# Mutating a nanobody against a bacterial Mrr domain protein

The target is a bacterial protein containing a type IV restriction endonuclease Mrr domain. Its binding site combines a largely nonpolar stretch of strand with neighbouring helices and loops.

Target sequence: MGKGLEFQINQHNKRIRKELHKRLHAMDATEFEQFVGHRLLADLGFEDIEVTKRCKDGGIDVRGTLVVEEVIRIRMAVQVKKWKNNVGTETVQQVRGSLGTHEQGLIITTGDFSPRARAEAARPNAVPVALMNGEQLVAILADKQIGITRNSHDIFELVDADELADSSA

Starting nanobody: QVQLQESGGGLVQPGGSLRLSCIASGRTFDILVMGWFRQVPGKERTFVSGINWNGGETYYVNSVKGRFTISRDRAKNTVYLQMNSLKPEDTAVYYCAALLLSDLEFYWGQGTQVTVSS

The predicted pose of the binder on its target:
């Protein structure tokens, strides 16, 4: 691929990912919780999705279950934060304290996490909590074509003149 | 992209034991499940065992329950399969698998051969 063409494509895709990120920030908090539950998790195949009213369930905003290979059950308990600032340690501790038996905890933010929050989420002697920042969220949405569509085009390149002239059978 | 590397396969007599290992590298932040599938030539790849990455709940196909034990070390991004009381019908290529939230399709390792023969 030519350097100019590849650069233009990369710059366009970067702009599109930034625009999607801006749209996520523009949602109000309730809208973002509904999006995570009924668009993101639902489009990924999760079922029994419950979006909890704010301030009632110890910080868990969304629950859902995915069944894989007919036997594996992934029970997600998600807290969402529509914040531009870093999520701190307190949020990780709150989510951990709200997990039911066999639930996988996840925090999704449109911003990022502090280094201390990341260390707390991975603390060896505690129930782990998975973390997803805004860039990671946008990457997943793009991969799944949620809010973004993907188009493909053929790019032709010539072979070496020596190969064209080759008299092989 | 996540990359998976298996090890620990080999030749063993019936009733013997093997321990398979699989290390995940690359994009690992959204792993939901790691596990093992196996494939006999001419047949489709089939589920053997899985573990929820964060919560640690384990799953097994009926034919291996009580004989195989899956575990993980999240700090090392490694999943293990302890295979005891091996039978000739356990002979297969064993593939490590990872399910990521972003894809909800399994990523696969290269496979490791397990052969149970007298």
């Amino acid at each position: 691929m030519g350097k100019g063409l590849e650069f233009q494509i990369n710059q366009h895709n970067k702009r599109i990912r930034k625009e999607l990120h801006k749209r996520l920030h523009a949602m109000d908090a309730t809208e973002f919780e509904q999006f995570v539950g009924h668009r993101l998790l639902a489009d990924l195949g999760f079922e029994d999705i419950e979006v909890t009213k704010r301030c009632k369930d110890g910080g868990i905003d969304v629950r859902g279950t995915l069944v894989v290979e007919e036997v594996i059950r992934i029970r997600m308990a998600v807290q969402v934060k529509k914040w531009k600032n870093n999520v701190g340690t307190e949020t990780v501790q709150q989510v951990r304290g709200s997990l039911g038996t066999h639930e996988q905890g996840l925090i999704i933010t449109t911003g990022d996490f502090s280094p201390r929050a990341r260390a707390e989420a991975a603390r060896p002697n505690a129930v782990p909590v998975a973390l997803m920042n805004g860039e990671q969220l946008v990457a997943i949405l793009a991969d799944k074509q949620i809010g973004i569509t993907r188009n493909s085009h053929d790019i032709f390149e010539l072979v070496d003149a020596d190969e064209l002239a080759d008299s092989s059978a | 992209q996540v990359q998976l590397q298996e090890s620990g396969g080999g030749l063993v007599q019936p009733g013997g034991s093997l321990r398979l290992s699989c290390i995940a590298s690359g994009r690992t932040f959204d792993i939901l499940v790691m596990g093992w599938f196996r494939q006999v030539p001419g047949k489709e790849r089939t589920f053997v065992s899985g573990i929820n990455w964060n919560g640690g709940e384990t799953y097994y196909v009926n034919s291996v329950k009580g004989r195989f034990t899956i575990s993980r070390d999240r700090a090392k991004n490694t999943v293990y399969l302890q295979m005891n009381s091996l039978k000739p019908e356990d002979t297969a290529v064993y593939y490590c698998a990872a399910l990521l939230l972003s894809d909800l399709e399994f990523y696969w390792g290269q496979g490791t051969q397990v052969t149970v023969s007298s």

All structures and binding changes described here were computed, not measured. Residues are numbered sequentially along each chain, not by an antibody scheme.

At the start, the nanobody's CDR2 and framework lay along target residues V71 to R73. CDR1 reached target I74, Q104 and the helix bearing I140, while CDR3 met target L44, F46 and V68. Each trial mutated the running best and was compared with it.

## Trial 1: N52H/N54F

In CDR2, N52 had hydrogen-bonded to the backbone of target R73, and N54 had rested against target Q104 and P128. The double mutant was predicted to bind better and became the running best. The pose shifted, placing H52 against target I74 and F54 against V127 and P128, while binder E57 lost its salt bridge to target R75. Added nonpolar contact may have helped, but the trial could not separate the two mutations.

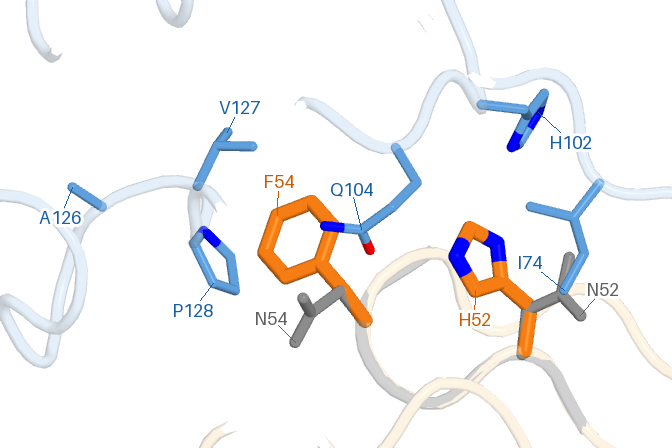
N52H/N54F near target I74, Q104, V127 and P128, with the old binder laid onto the new pose (old side chains gray, new orange, target blue). Throughout, dashed lines are the polar contacts of just the one model drawn; the text goes by what most predictions agree on, which may be fewer bonds.

## Trial 2: V33F

V33 in CDR1 had touched target I72. With phenylalanine there, computed binding went down. The ring still met only I72, while binder L32 lost target I74 and binder F47 lost target E69. The extra bulk probably displaced its neighbours.

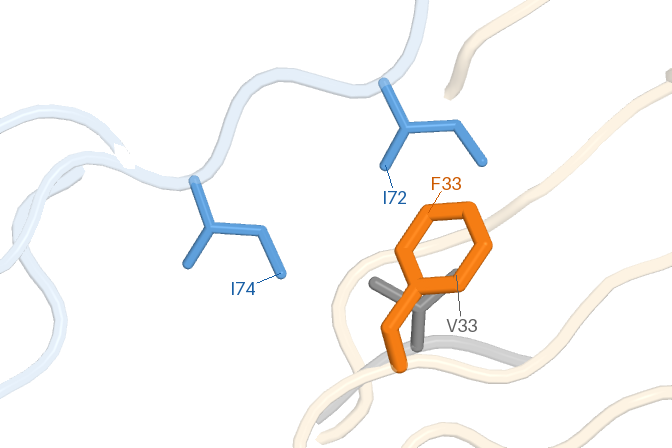
V33F beside target I72 and I74.

## Trial 3: L32Q

CDR1's L32 had sat against target I74 and Q104. The glutamine variant underperformed in silico. It kept both partners, which suggests that chemistry mattered: a polar amide is a poorer match than leucine for an isoleucine side chain.

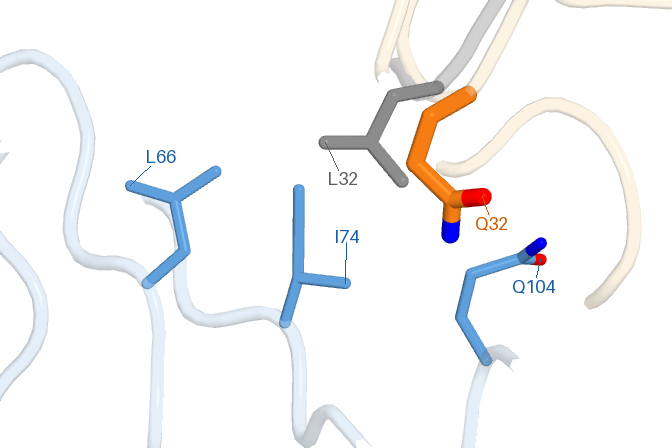
L32Q with target L66, I74 and Q104.

## Trial 4: L104W

L104 in CDR3 had contacted only target L44. Tryptophan was expected to enhance affinity and was carried forward. Its indole spanned target L44, F46, L66, M132 and I140, apparently filling a hydrophobic pocket that leucine had left partly empty.

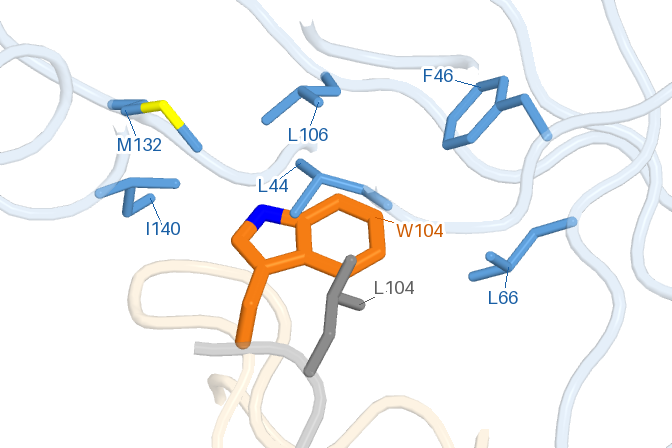
L104W among target L44, F46, L66, M132 and I140.

## Trial 5: F54L/Y59E

In CDR2, F54 had covered target V127 and P128, while Y59 had lain on target V71 and I72 and hydrogen-bonded to the R73 backbone. This pair was predicted to bind far worse. L54 kept both contacts, but E59 retained only I72. Trading an aromatic ring for a charge on a nonpolar strand was the likelier cause, although neither mutation was tested alone.

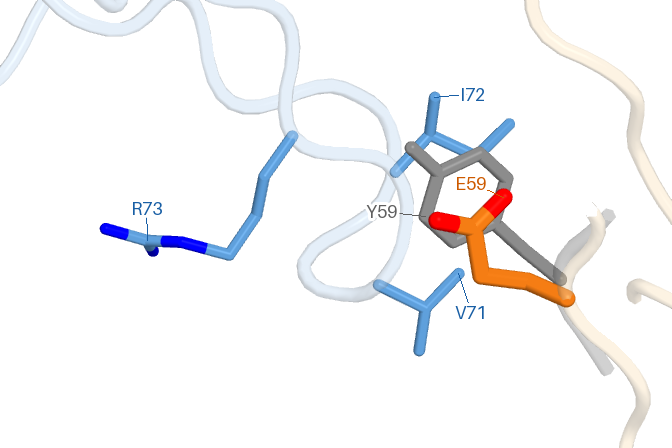
Y59E alongside target V71, I72 and R73.

## Trial 6: D103P

D103 in CDR3 had only grazed target I140. Proline left computed binding about level and was not kept. It made no steady target contact, consistent with a position at the edge of the interface.

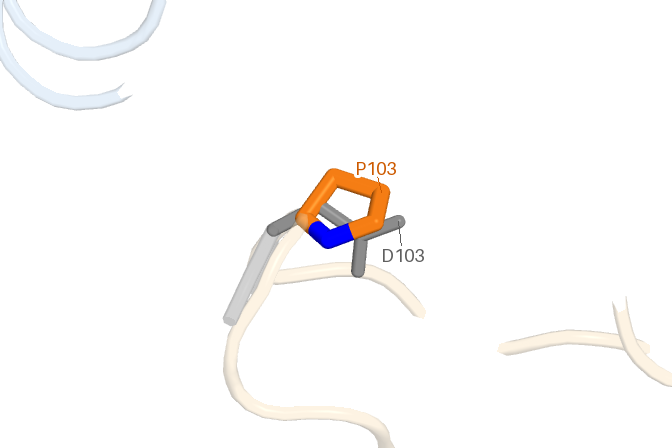
D103P, with no target residue close enough to be drawn.

## Trial 7: S102P

CDR3's S102 had been in marginal contact with target L131, M132, Q136 and I140. The proline variant was far superior by the score and became the running best. P102 settled onto L131 and M132, while binder W104 gained contact with target L106 and a hydrogen bond to the target L44 backbone. Proline probably both supplied a compact nonpolar surface and held the loop in a shape that seated the tryptophan well.

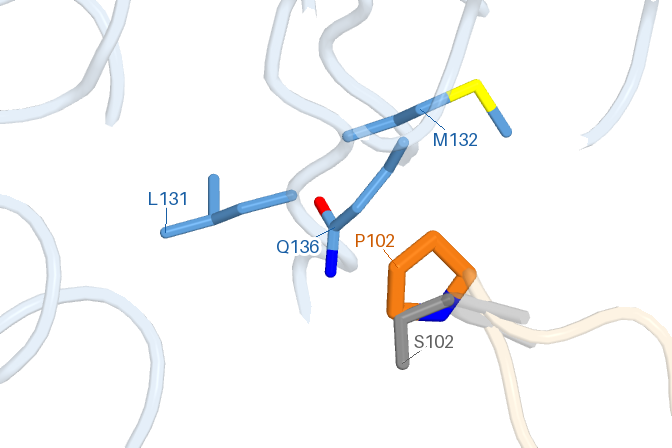
S102P next to target L131, M132 and Q136.

## Trial 8: Y59V

Y59 had retained its contacts with target V71 and I72 and its bond to the R73 backbone. Valine was expected to reduce affinity. It reached only V71, and although binder H52 took up a bond to R73, it gave up one to target Q104. Nonpolar character alone seemed unable to replace tyrosine's reach and hydrogen bonding.

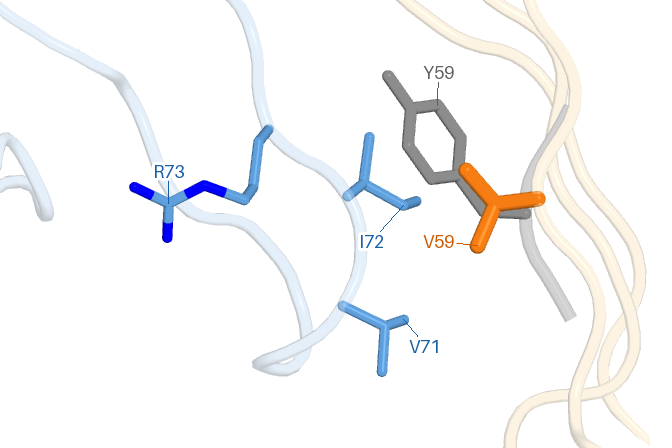
Y59V facing target V71, I72 and R73.

## Trial 9: G50D

G50 in CDR2 had just brushed target I72. The aspartate variant performed about equally in silico and was set aside. D50 pressed against I72, and nearby contacts rearranged, including the loss of binder H52's bond to target Q104. Gains and losses may have cancelled.

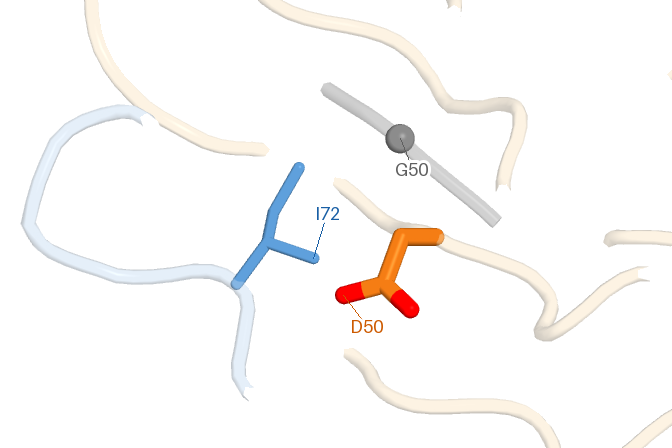
G50D beside target I72.

## Trial 10: P102F

Binder P102 had rested on target L131 and M132. Computed binding fell sharply with phenylalanine. F102 kept both and added target L106, but binder W104 lost L106 and its bond to the target L44 backbone. The larger ring probably competed with the tryptophan, while also removing proline's restraint on the loop.

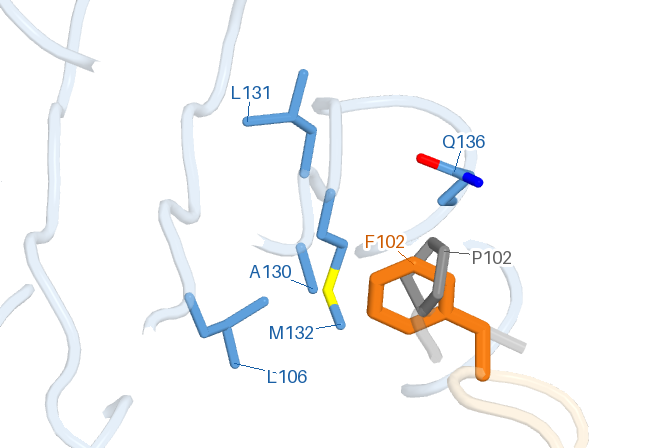
P102F near target L106, L131 and M132.

## Trial 11: F54N

Binder F54 had by then spread across target A126, V127 and P128. Restoring the original asparagine was predicted to bind about as well, and the running best kept phenylalanine. N54 touched P128 and hydrogen-bonded to target Q104, perhaps offsetting the lost packing. The ring was thus dispensable in this background, hinting that the gain in trial 1 owed more to H52 or the shifted pose.

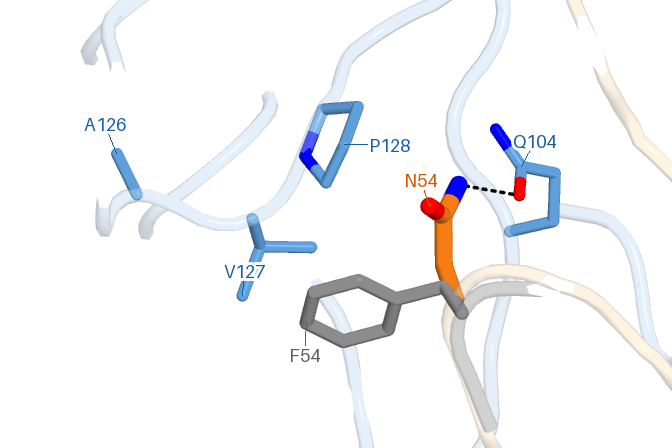
F54N with target Q104, A126, V127 and P128.

## Trial 12: L32W/F54L

Binder L32 had contacted target I74 and Q104, and binder F54 the target loop from A126 to P128. The combination was far inferior by the score. W32 moved to target M76 and A130, and L54 held only P128. In CDR3, P102 lost target M132 and W104 lost its backbone hydrogen bond. Crowding by W32 was a plausible cause, but F54L could have contributed.

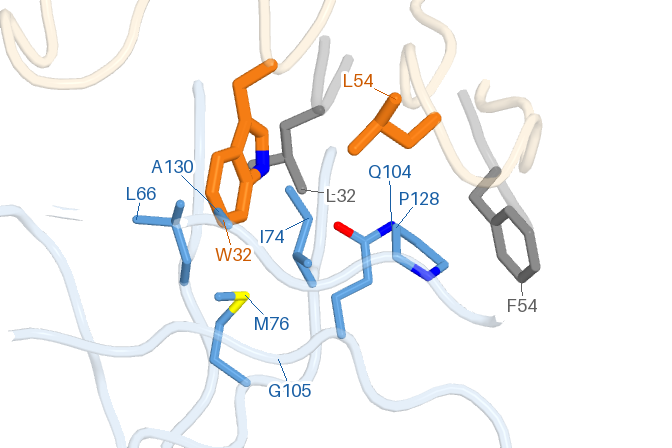
L32W/F54L near target I74, M76, Q104, P128 and A130.

## Trial 13: F54W

Binder F54, lying over target A126 to P128, was enlarged to tryptophan. No real change in affinity was expected, and the mutation was not adopted. W54 added target N125 to the same contacts, so covering more of this loop apparently offered little.

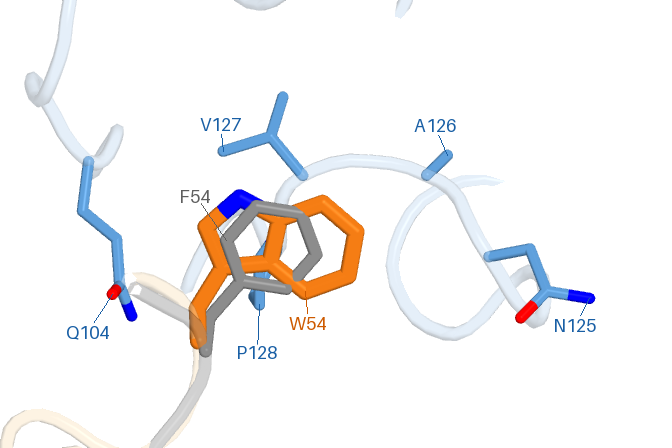
F54W along target N125, A126, V127 and P128.

## Trial 14: F29V/L32Y

In CDR1, F29 had leaned on target A122, and L32 on target I74 and Q104. Together, the mutations underperformed badly in silico. V29 scarcely reached A122. Y32 left I74, kept Q104, and extended to target P128 and A130, hydrogen-bonding to the latter's backbone. Binder L101 lost A130, and binder W104 again lost its bond to target L44. The tyrosine may have intruded on CDR3's space, though this trial alone could not assign the loss.

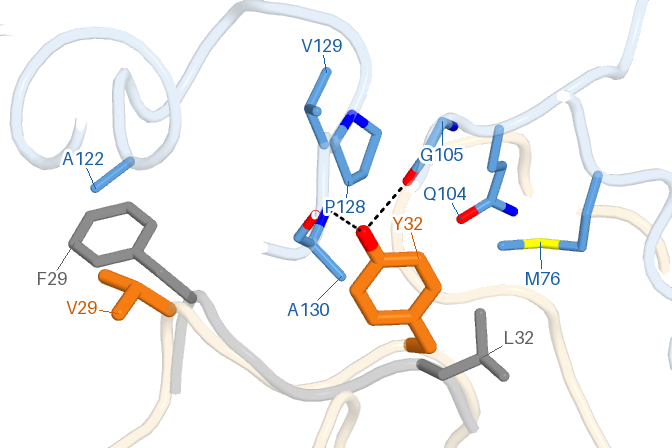
F29V/L32Y near target Q104, A122, P128 and A130.

## Trial 15: F29N

Binder F29, whose only partner was target A122, was changed to asparagine. Computed binding held about steady, and the running best stood. N29 made only glancing contact with A122, suggesting that the ring had contributed little.

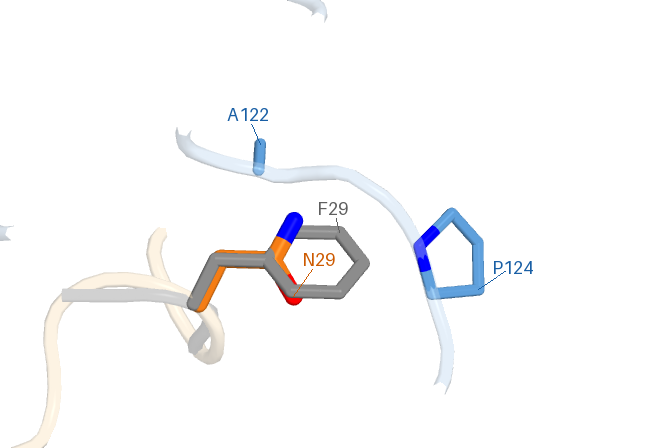
F29N near target A122 and P124.

## Trial 16: F29Q

Glutamine was next to replace binder F29 against target A122. It was comparable by the score and was not retained. The longer amide preserved the A122 contact without evident benefit, as might be expected at a peripheral position.

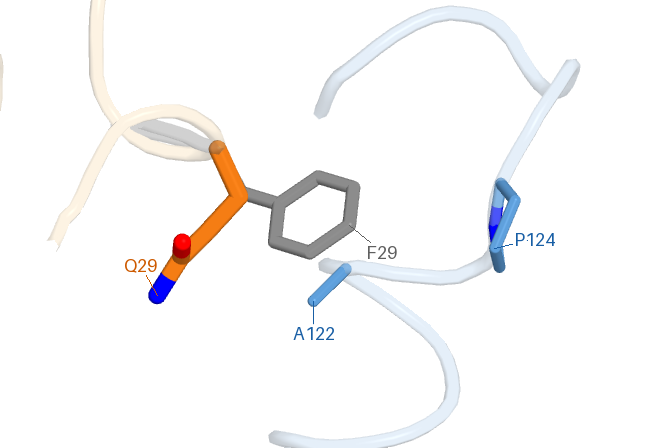
F29Q beside target A122 and P124.

## Trial 17: F54Y/D103S

Binder F54 had covered target A126 to P128, and binder D103 had skimmed target I140. The pair was predicted to bind about the same and was not carried forward. Y54 kept V127 and P128, S103 stayed marginal, and binder F106 lost target V68. Both mutated positions again looked tolerant.

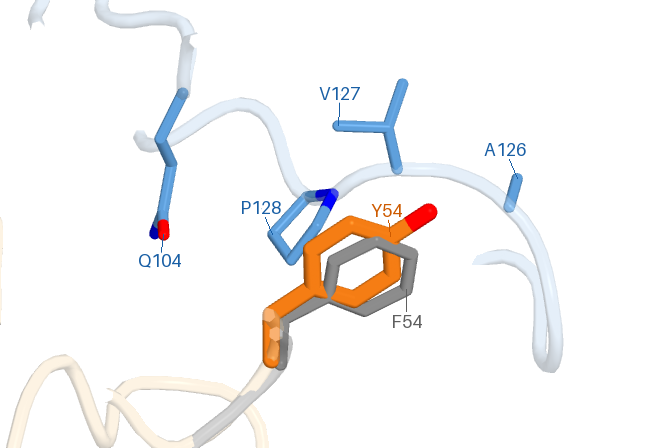
F54Y with target Q104, A126, V127 and P128.

## Trial 18: F29V

Valine replaced binder F29 at its contact with target A122, this time alone. Computed binding was essentially unchanged, so F29 stayed. V29 hardly met A122, as in trial 14. Its neutrality here pointed to L32Y as the main source of that trial's large loss.

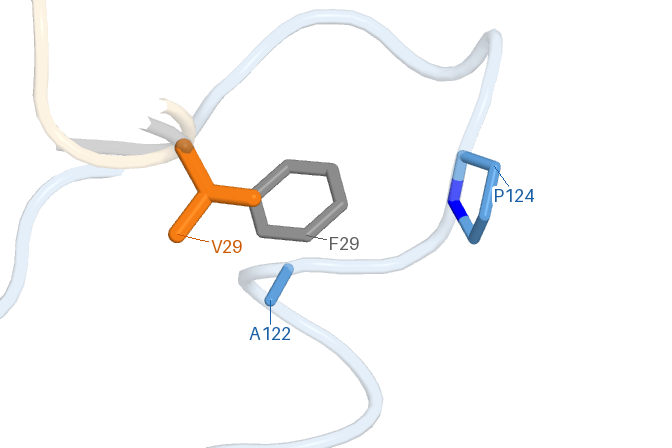
F29V near target A122 and P124.

## The final design

The overall best was the trial 7 design, carrying N52H/N54F/S102P/L104W. It was predicted to bind far better than the starting nanobody, and its interface was modelled with confidence.

Final nanobody: QVQLQESGGGLVQPGGSLRLSCIASGRTFDILVMGWFRQVPGKERTFVSGIHWFGGETYYVNSVKGRFTISRDRAKNTVYLQMNSLKPEDTAVYYCAALLLPDWEFYWGQGTQVTVSS

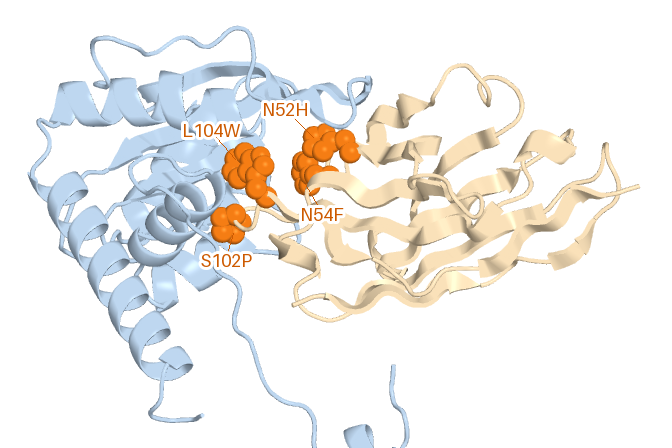
The whole final complex, with the target pale blue, the binder pale orange and the side chains that differ from the start as orange spheres.

## What this target wants from a binder

The predictions favored, above all, a well-fitted nonpolar CDR3. Tryptophan at binder position 104 occupied the pocket formed by target L44, F46, L66, L106 and M132, with a compact proline at binder position 102 against target L131 and M132. The hydrogen bond from W104 to the L44 backbone appeared with the largest gain and disappeared in three large losses, making it a useful sign of a well-seated loop.

Along the target strand from V71 to I74, the predictions favored tyrosine at binder position 59 and modest aliphatic side chains in CDR1, namely L32 and V33. Binder H52, touching target I74 and bonding to Q104, belonged to an improving pair but was never isolated. Binder F37, F47, L99, L101 and F106 also contacted the target but went untested.

Binder positions 29, 50 and 103 tolerated the substitutions tried. Position 54 accepted asparagine or aromatic residues, while leucine there appeared only in unfavorable pairs. The predictions argued against aromatic bulk at binder positions 32, 33 and 102, a polar amide at 32, and giving up the tyrosine at 59. Extra contacts did not improve computed binding when they displaced those of neighbouring residues.